Client: The target is an alpha/beta hydrolase from Mycobacteriales. The site spans a strand near its N-terminus and the surrounding loops and helices.

The target sequence: MPSTQNTRAPFSIAPDTIQGIVIFGTSMDFESQASMDRGCWNGSEFCSPSIDALSAPVSDDWVVDDDFVIAVLGAGFGENVSDEERNFWLKTYRANYTGDEGRRRLRTSTINLRDRDGLEARLNEVKYPVLWLQGTADQVYSVANAEHGISQFTQSPSAELQIVDGGQHFLTASHPDIANTAVRAFVERWT

The starting 64-residue minibinder: MKLEDLEYDKIILILGGPNASKSAVAIEFKGDEPKIYKMIVDEDDATFTEITEQEAQFFLMMLN

Predicted starting complex, target first:
Amino acid sequence: MPSTQNTRAPFSIAPDTIQGIVIFGTSMDFESQASMDRGCWNGSEFCSPSIDALSAPVSDDWVVDDDFVIAVLGAGFGENVSDEERNFWLKTYRANYTGDEGRRRLRTSTINLRDRDGLEARLNEVKYPVLWLQGTADQVYSVANAEHGISQFTQSPSAELQIVDGGQHFLTASHPDIANTAVRAFVERWT
Amino acid sequence: MKLEDLEYDKIILILGGPNASKSAVAIEFKGDEPKIYKMIVDEDDATFTEITEQEAQFFLMMLN
């Protein structure tokens, strides 16, 4: 696989076509010591055991391990996930990550999560409006990290951070009405 | 499909989830009926696949 260090960010591919960006449930940094110093999770500690466990080819009837999915749900919903939500996502992950093709996709995505080169060097390329929604209960990426990230959109005509009290990492699931309202308002304003 | 295959040349990106450096949800607007795509970046190129709103919400919560 060619190095991801040379891959352009989504917002760099079509700079004249993009009218705006909404950000949530993510970080503009990679899984760096600086991000951990800002209060973010230890992404390498989360990812490395799973990457190793996904190294060998598997059969056509293999499915992703439930313990991996439970760890993802803990990161995304914290301790607030109901049994019904947990069972739904276990079923969903098993349906989407099956066979050796599913193993390869999952491993590649988890490697990218651990080893991505981040977007911070490219944020000054963004010349259109940015809205970042950040939950205060996000256990993966902190409010301080979002404050740092939004400040780096130095060429944007409108770079705004909206804090969602009680918002989780999976913000569209934890606070769908707030997220949908903010996206609709952003789209109406800037298109 | 590729960027030049989109019907309109103006979109809003939604960046979320663990792979924001390589993927986004792209919303293309024409009047009252937006089209929603998952956007996957590979090197200097992007592929757009039309998806539903439910699929977009799911995409933003999954490892991609």

Consultant: Every structure and binding effect here is computed, and none is measured. Edits apply to the parent sequence, the best binder so far. In each contact, the binder's residue comes first and the target's after.

Client: Round 1 makes I11M, S21Q, F58R and M61Q. Ile11 touches Thr17, Ser21 touches Leu119, and Phe58 and Met61 meet Trp89. How does recognition change?

Consultant: Predicted recognition improves, making this the parent sequence. Met11 adds a backbone hydrogen bond to Thr17, Gln21 bonds to Gly118's backbone, and Arg58 and Gln61 stay against Trp89. The new bonds may help, though no edit is isolated.

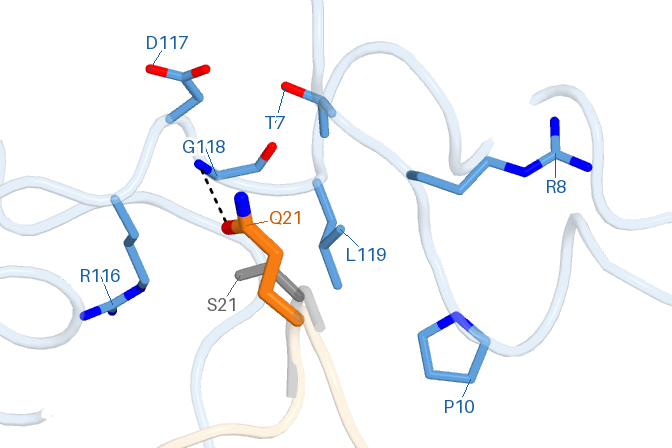
S21Q near target Arg116, Gly118 and Leu119, with the old side chain gray, the new orange and target residues blue. Throughout, dashed lines are the polar contacts of just the one model drawn; the description keeps to bonds found in a majority of the models.

Client: Round 2 makes M39Q and E43G. Met39 rests on Pro10 and Ile13, while Glu43 grazes Arg8. How does this variant fare?

Consultant: About equally in the predictions, so the parent sequence stays. Gln39 bonds to Pro10's backbone but loses Ile13, possibly an even trade.

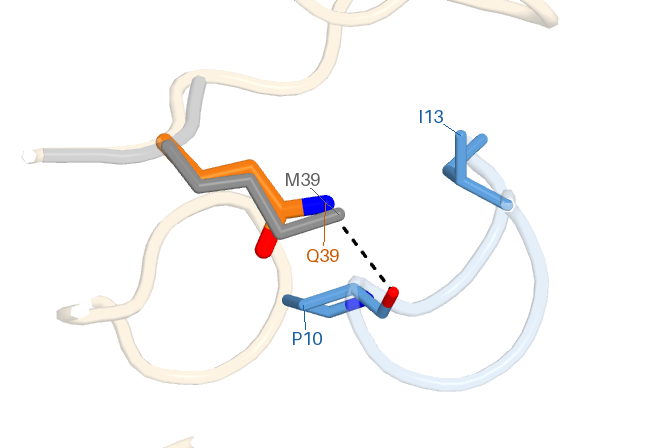
M39Q beside target Pro10 and Ile13.

Client: Round 3 pairs E43G with Y8H, where Tyr8 touches Thr17. Would binding remain the same?

Consultant: No, predicted binding increases, and both edits carry forward. His8 has no lasting contact, while Gly43's backbone bonds to Thr7 and Arg8. Glycine's flexibility may let this loop settle, although those bonds are absent alongside M39Q.

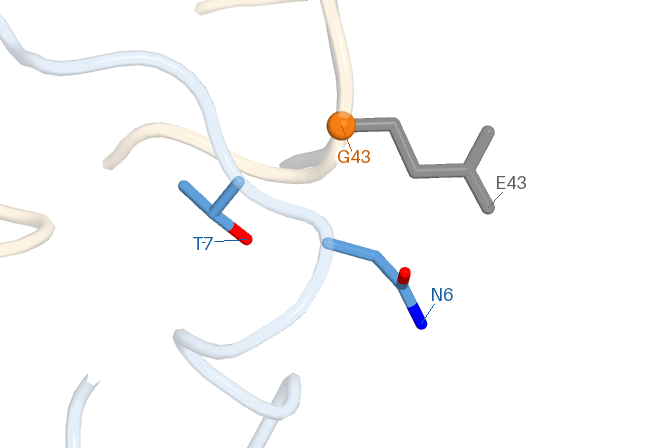
E43G beside target Asn6 and Thr7.

Client: Round 4 makes G17A and Q21L. Gly17's backbone bonds to Thr26, and Gln21 lies against Arg116, Gly118 and Leu119. What happens to recognition?

Consultant: It is predicted to worsen, so neither is kept. Ala17 meets Phe24, His169 and Phe170 instead, and Leu21 loses the target loop, which may prefer a polar partner for its backbone.

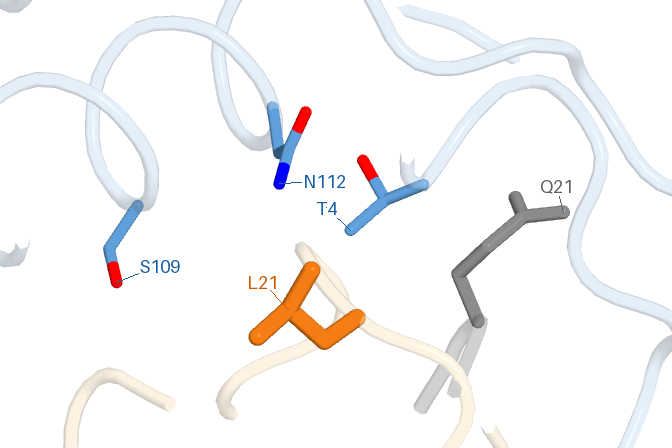
Q21L near target Thr4, Ser109 and Asn112, with the old binder laid onto the new pose.

Client: Round 5 makes M11L, A20L, A24L and D42E. The old residues touch target Thr17, Thr26, Pro10 and Pro2, respectively. How does it compare?

Consultant: It fares far worse in the predictions and is dropped. Leu11 and Leu24 keep their contacts, Leu20 adds Met28 and Leu119, and Glu42 has none. Leu15 loses Pro10, suggesting that leucines in place of alanines crowd the interface.

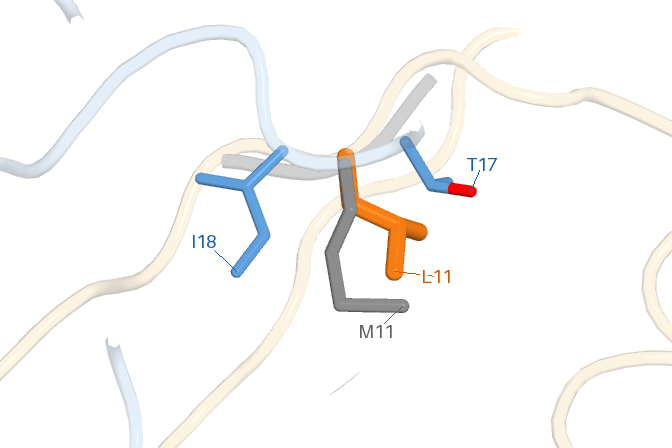
M11L beside target Thr17 and Ile18.

Client: Round 6 makes L13F and I14K in the binder's first strand. Leu13 nestles against Pro10, Phe11 and Ile18, and Ile14 against Phe24 and Val183. Would binding hold steady?

Consultant: No, predicted binding falls sharply, with no reliable placement of the binder, and both are dropped. Phenylalanine may overfill its space, and lysine may bury a charge among hydrophobic residues.

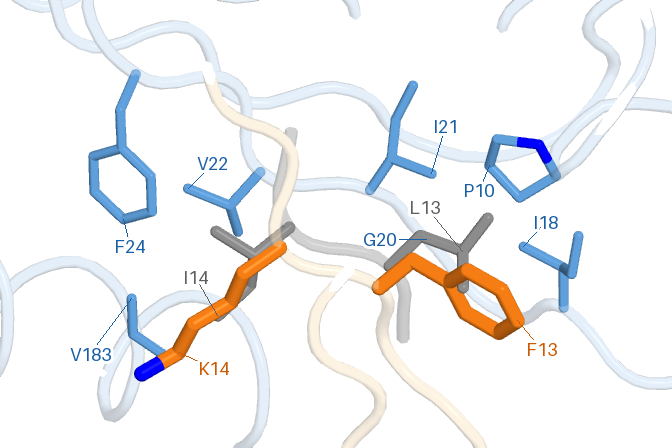
L13F and I14K near target Pro10, Ile18, Phe24 and Val183.

Client: Round 7 makes K10Y, I12L, K22E and A46E. Lys10 and Ile12 touch Gln19 and Thr191, Lys22 touches Thr4, and Ala46 touches Ile13. How is recognition altered?

Consultant: Predicted recognition worsens greatly, so none is kept. The binder docks differently, with Tyr10 and Leu12 taking the backbone bonds of its residues 11 and 13, as though the strand slips two places. Glu22 loses contact, and Glu46 bonds to Asn6.

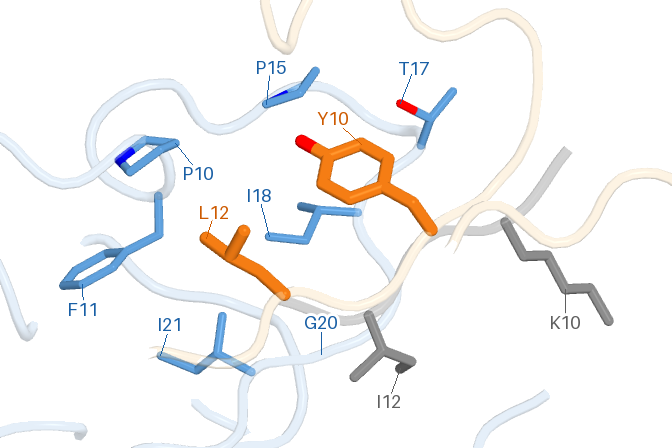
I12L and K10Y near target Phe11, Thr17, Ile18 and Gly20.

Client: Round 8 makes A24V and M62Y. Ala24 touches Pro10, and Met62 lies along Trp89, Thr92, Tyr93 and Asn96. How does this pair fare?

Consultant: Far worse, as modelled, so it is dropped. The binder shifts, Val24 loses Pro10, and Tyr62 only brushes Trp89. Either bulkier side chain could spoil the fit.

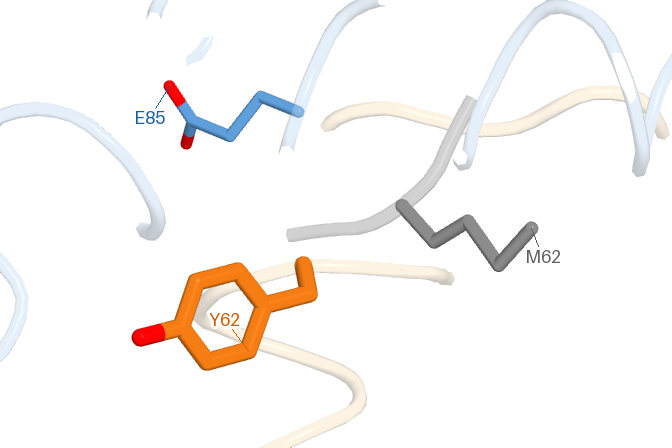
M62Y near target Glu85, with the old binder laid onto the new pose.

Client: Round 9 makes L6I and E28L. Neither Leu6, in a binder loop, nor Glu28, in its second strand, steadily touches the target. Would binding stay the same?

Consultant: No, it is predicted to increase, and this becomes the parent sequence. Neither new residue makes steady contact either. Met11 gains Ile18, but the contacts do not really explain the gain.

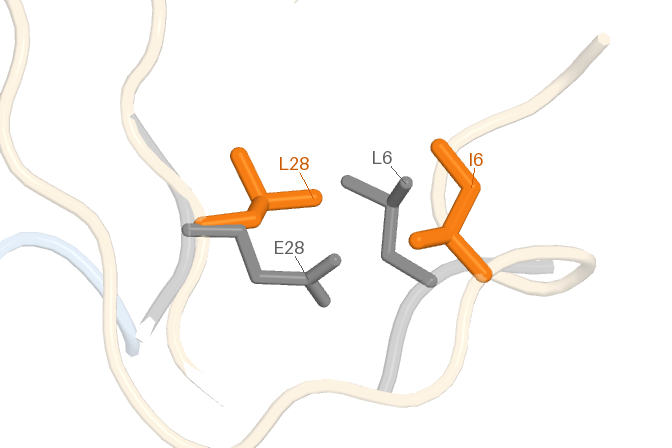
L6I and E28L, with no target residue close enough to draw.

Client: Round 10 makes A20W and E53S. Ala20 touches Thr26, and Glu53 skims Asn180. How does recognition respond?

Consultant: Predicted recognition worsens, and both are dropped. Ser53 makes no contact. Trp20 adds Pro10, Phe11, Met28 and Leu119, but Leu15 loses Phe11 and Ile21, so the large ring may compete with the strand's packing.

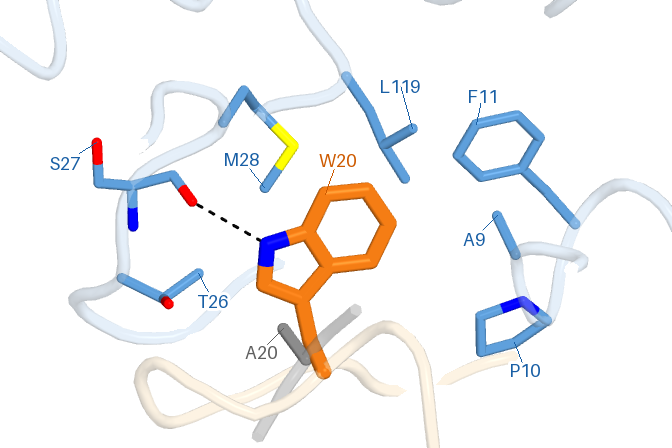
A20W among target Pro10, Phe11, Thr26, Met28 and Leu119.

Client: Round 11 makes Q21H and M62Q. Gln21 bonds to Gly118, and Met62 lines the target's Trp89 helix. How does it compare with the parent sequence?

Consultant: It is predicted to fare about equally and is not adopted. His21 keeps Arg116 and Leu119 without the bond, and Gln62 keeps only Trp89. That bond and methionine's wider packing therefore seem dispensable.

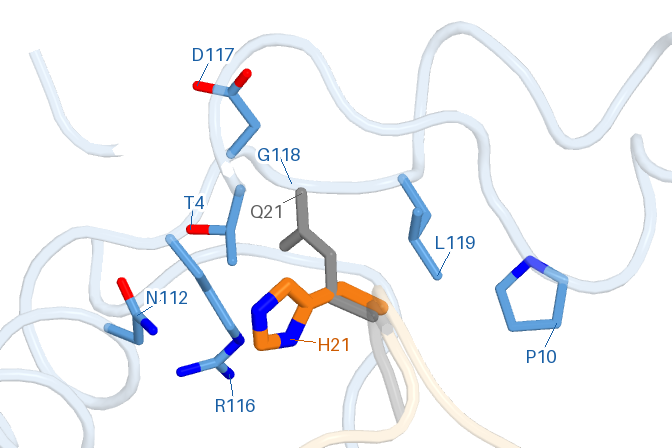
Q21H near target Arg116, Gly118 and Leu119.

Client: Round 12 makes I12S and G17A. Ile12 sits against Gln19, Gly20, Phe186 and Thr191, and Gly17 bonds to Thr26. Would binding be unchanged?

Consultant: No, computed binding decreases, so neither is kept. Ser12 makes only glancing contacts, and Ala17 trades Thr26 for His169. Lost hydrophobic packing, the lost bond or both may be responsible.

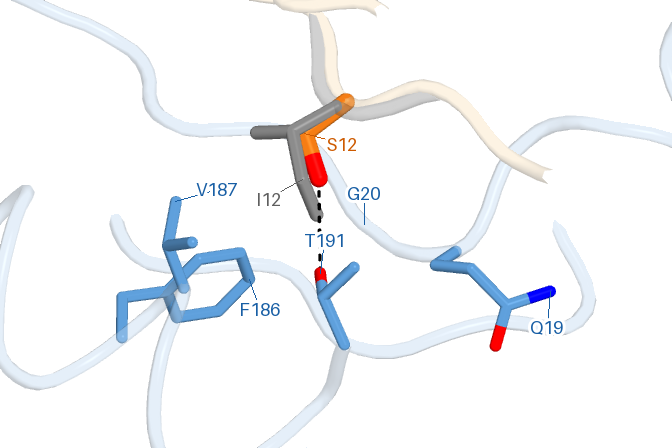
I12S near target Gln19, Gly20, Phe186 and Thr191.

Client: Round 13 makes A20K and K22T. Ala20 touches Thr26, and Lys22 touches Thr4. What does that do to recognition?

Consultant: Predicted recognition is essentially unchanged, and the parent sequence stays. Thr22 touches Thr4 and Thr7. Lys20 has no steady partner, perhaps avoiding crowding by facing solvent.

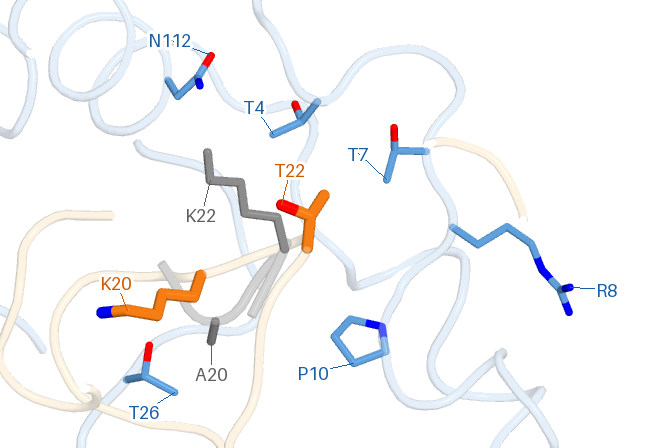
K22T and A20K near target Thr4, Thr7 and Thr26.

Client: Round 14 makes L3I and D42N. Leu3 grazes Ala14, and Asp42 grazes Thr7. How does this one fare?

Consultant: About equally, as computed, so neither carries forward. Ile3 touches Pro15, and Asn42 has no lasting contact. Both positions look peripheral.

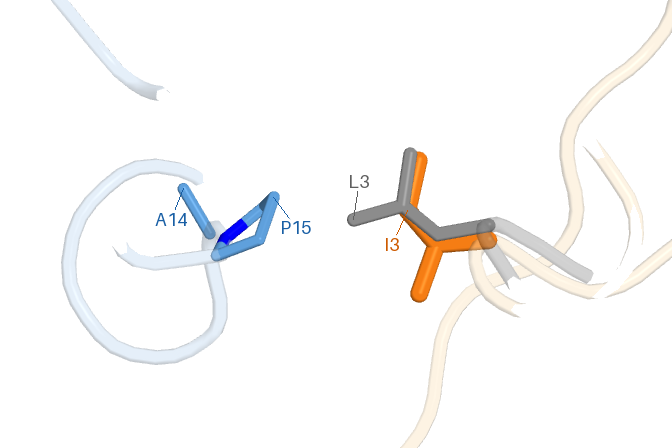
L3I beside target Ala14 and Pro15.

Client: Round 15 makes K10L, L13Y, L15H and L63I. Lys10 bonds to Thr191, Leu13 and Leu15 press against Pro10 and Phe11, and Leu63 touches Phe68. Would binding remain the same?

Consultant: No, predicted binding drops steeply, no dependable complex emerges, and all are discarded. Polar rings at binder positions 13 and 15 probably suit that hydrophobic patch poorly, though the other edits may contribute.

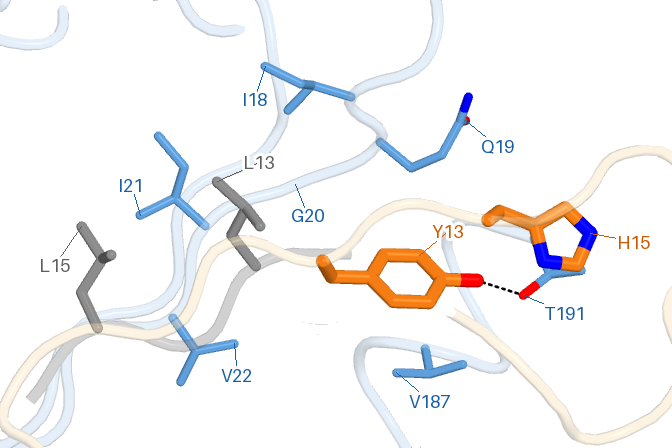
L13Y and L15H near target Ile18, Gly20, Ile21 and Val22.

Client: Round 16 makes I12H, G16F, A24P and D44E. Ile12 touches Phe186, Gly16 skims Phe24 and Thr26, Ala24 touches Pro10, and Asp44 touches Arg8. How does recognition change?

Consultant: It is predicted to worsen greatly, so none is kept. His12 bonds to Thr191 but loses Phe186, Phe16 meets Phe24, and Pro24 and Glu44 keep their partners. Proline may distort the binder's second strand, and histidine may weaken hydrophobic packing.

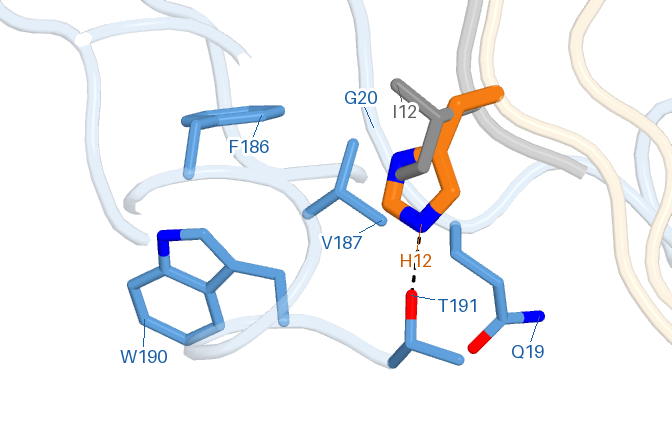
I12H near target Gln19, Phe186, Trp190 and Thr191.

Client: Which design is best overall?

Consultant: The round 9 design, predicted to be far better than the start. It carries L6I, Y8H, I11M, S21Q, E28L, E43G, F58R and M61Q.

Its sequence: MKLEDIEHDKMILILGGPNAQKSAVAILFKGDEPKIYKMIVDGDDATFTEITEQEAQRFLQMLN

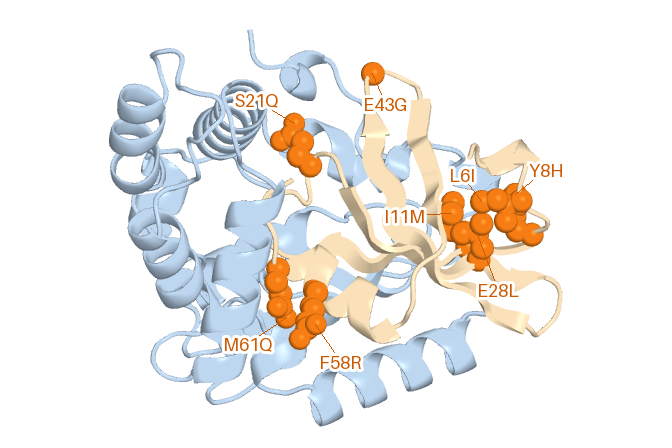
The final complex, with the target pale blue, the binder pale orange and side chains that differ from the start as orange spheres.

Client: What does this target want from a binder?

Consultant: The predictions favor a strand whose backbone pairs with target residues 17 to 24, with aliphatic side chains at binder positions 12 to 15. Ile12 covers Phe186, Ile14 covers Phe24, and Leu13 and Leu15 share Pro10 and Phe11.

Elsewhere in the binder, they favor glycine at 17 and 43, alanine at 24, and a polar residue such as glutamine or histidine at 21. Long, flexible side chains at 58, 61 and 62 surround target Trp89, and Arg58 forms a salt bridge with Glu85.

Because edits come in groups, these preferences are inferences. The predictions argue against polar or aromatic replacements at binder positions 12 to 15, large hydrophobic residues at 20, and anything bulkier than alanine at 24.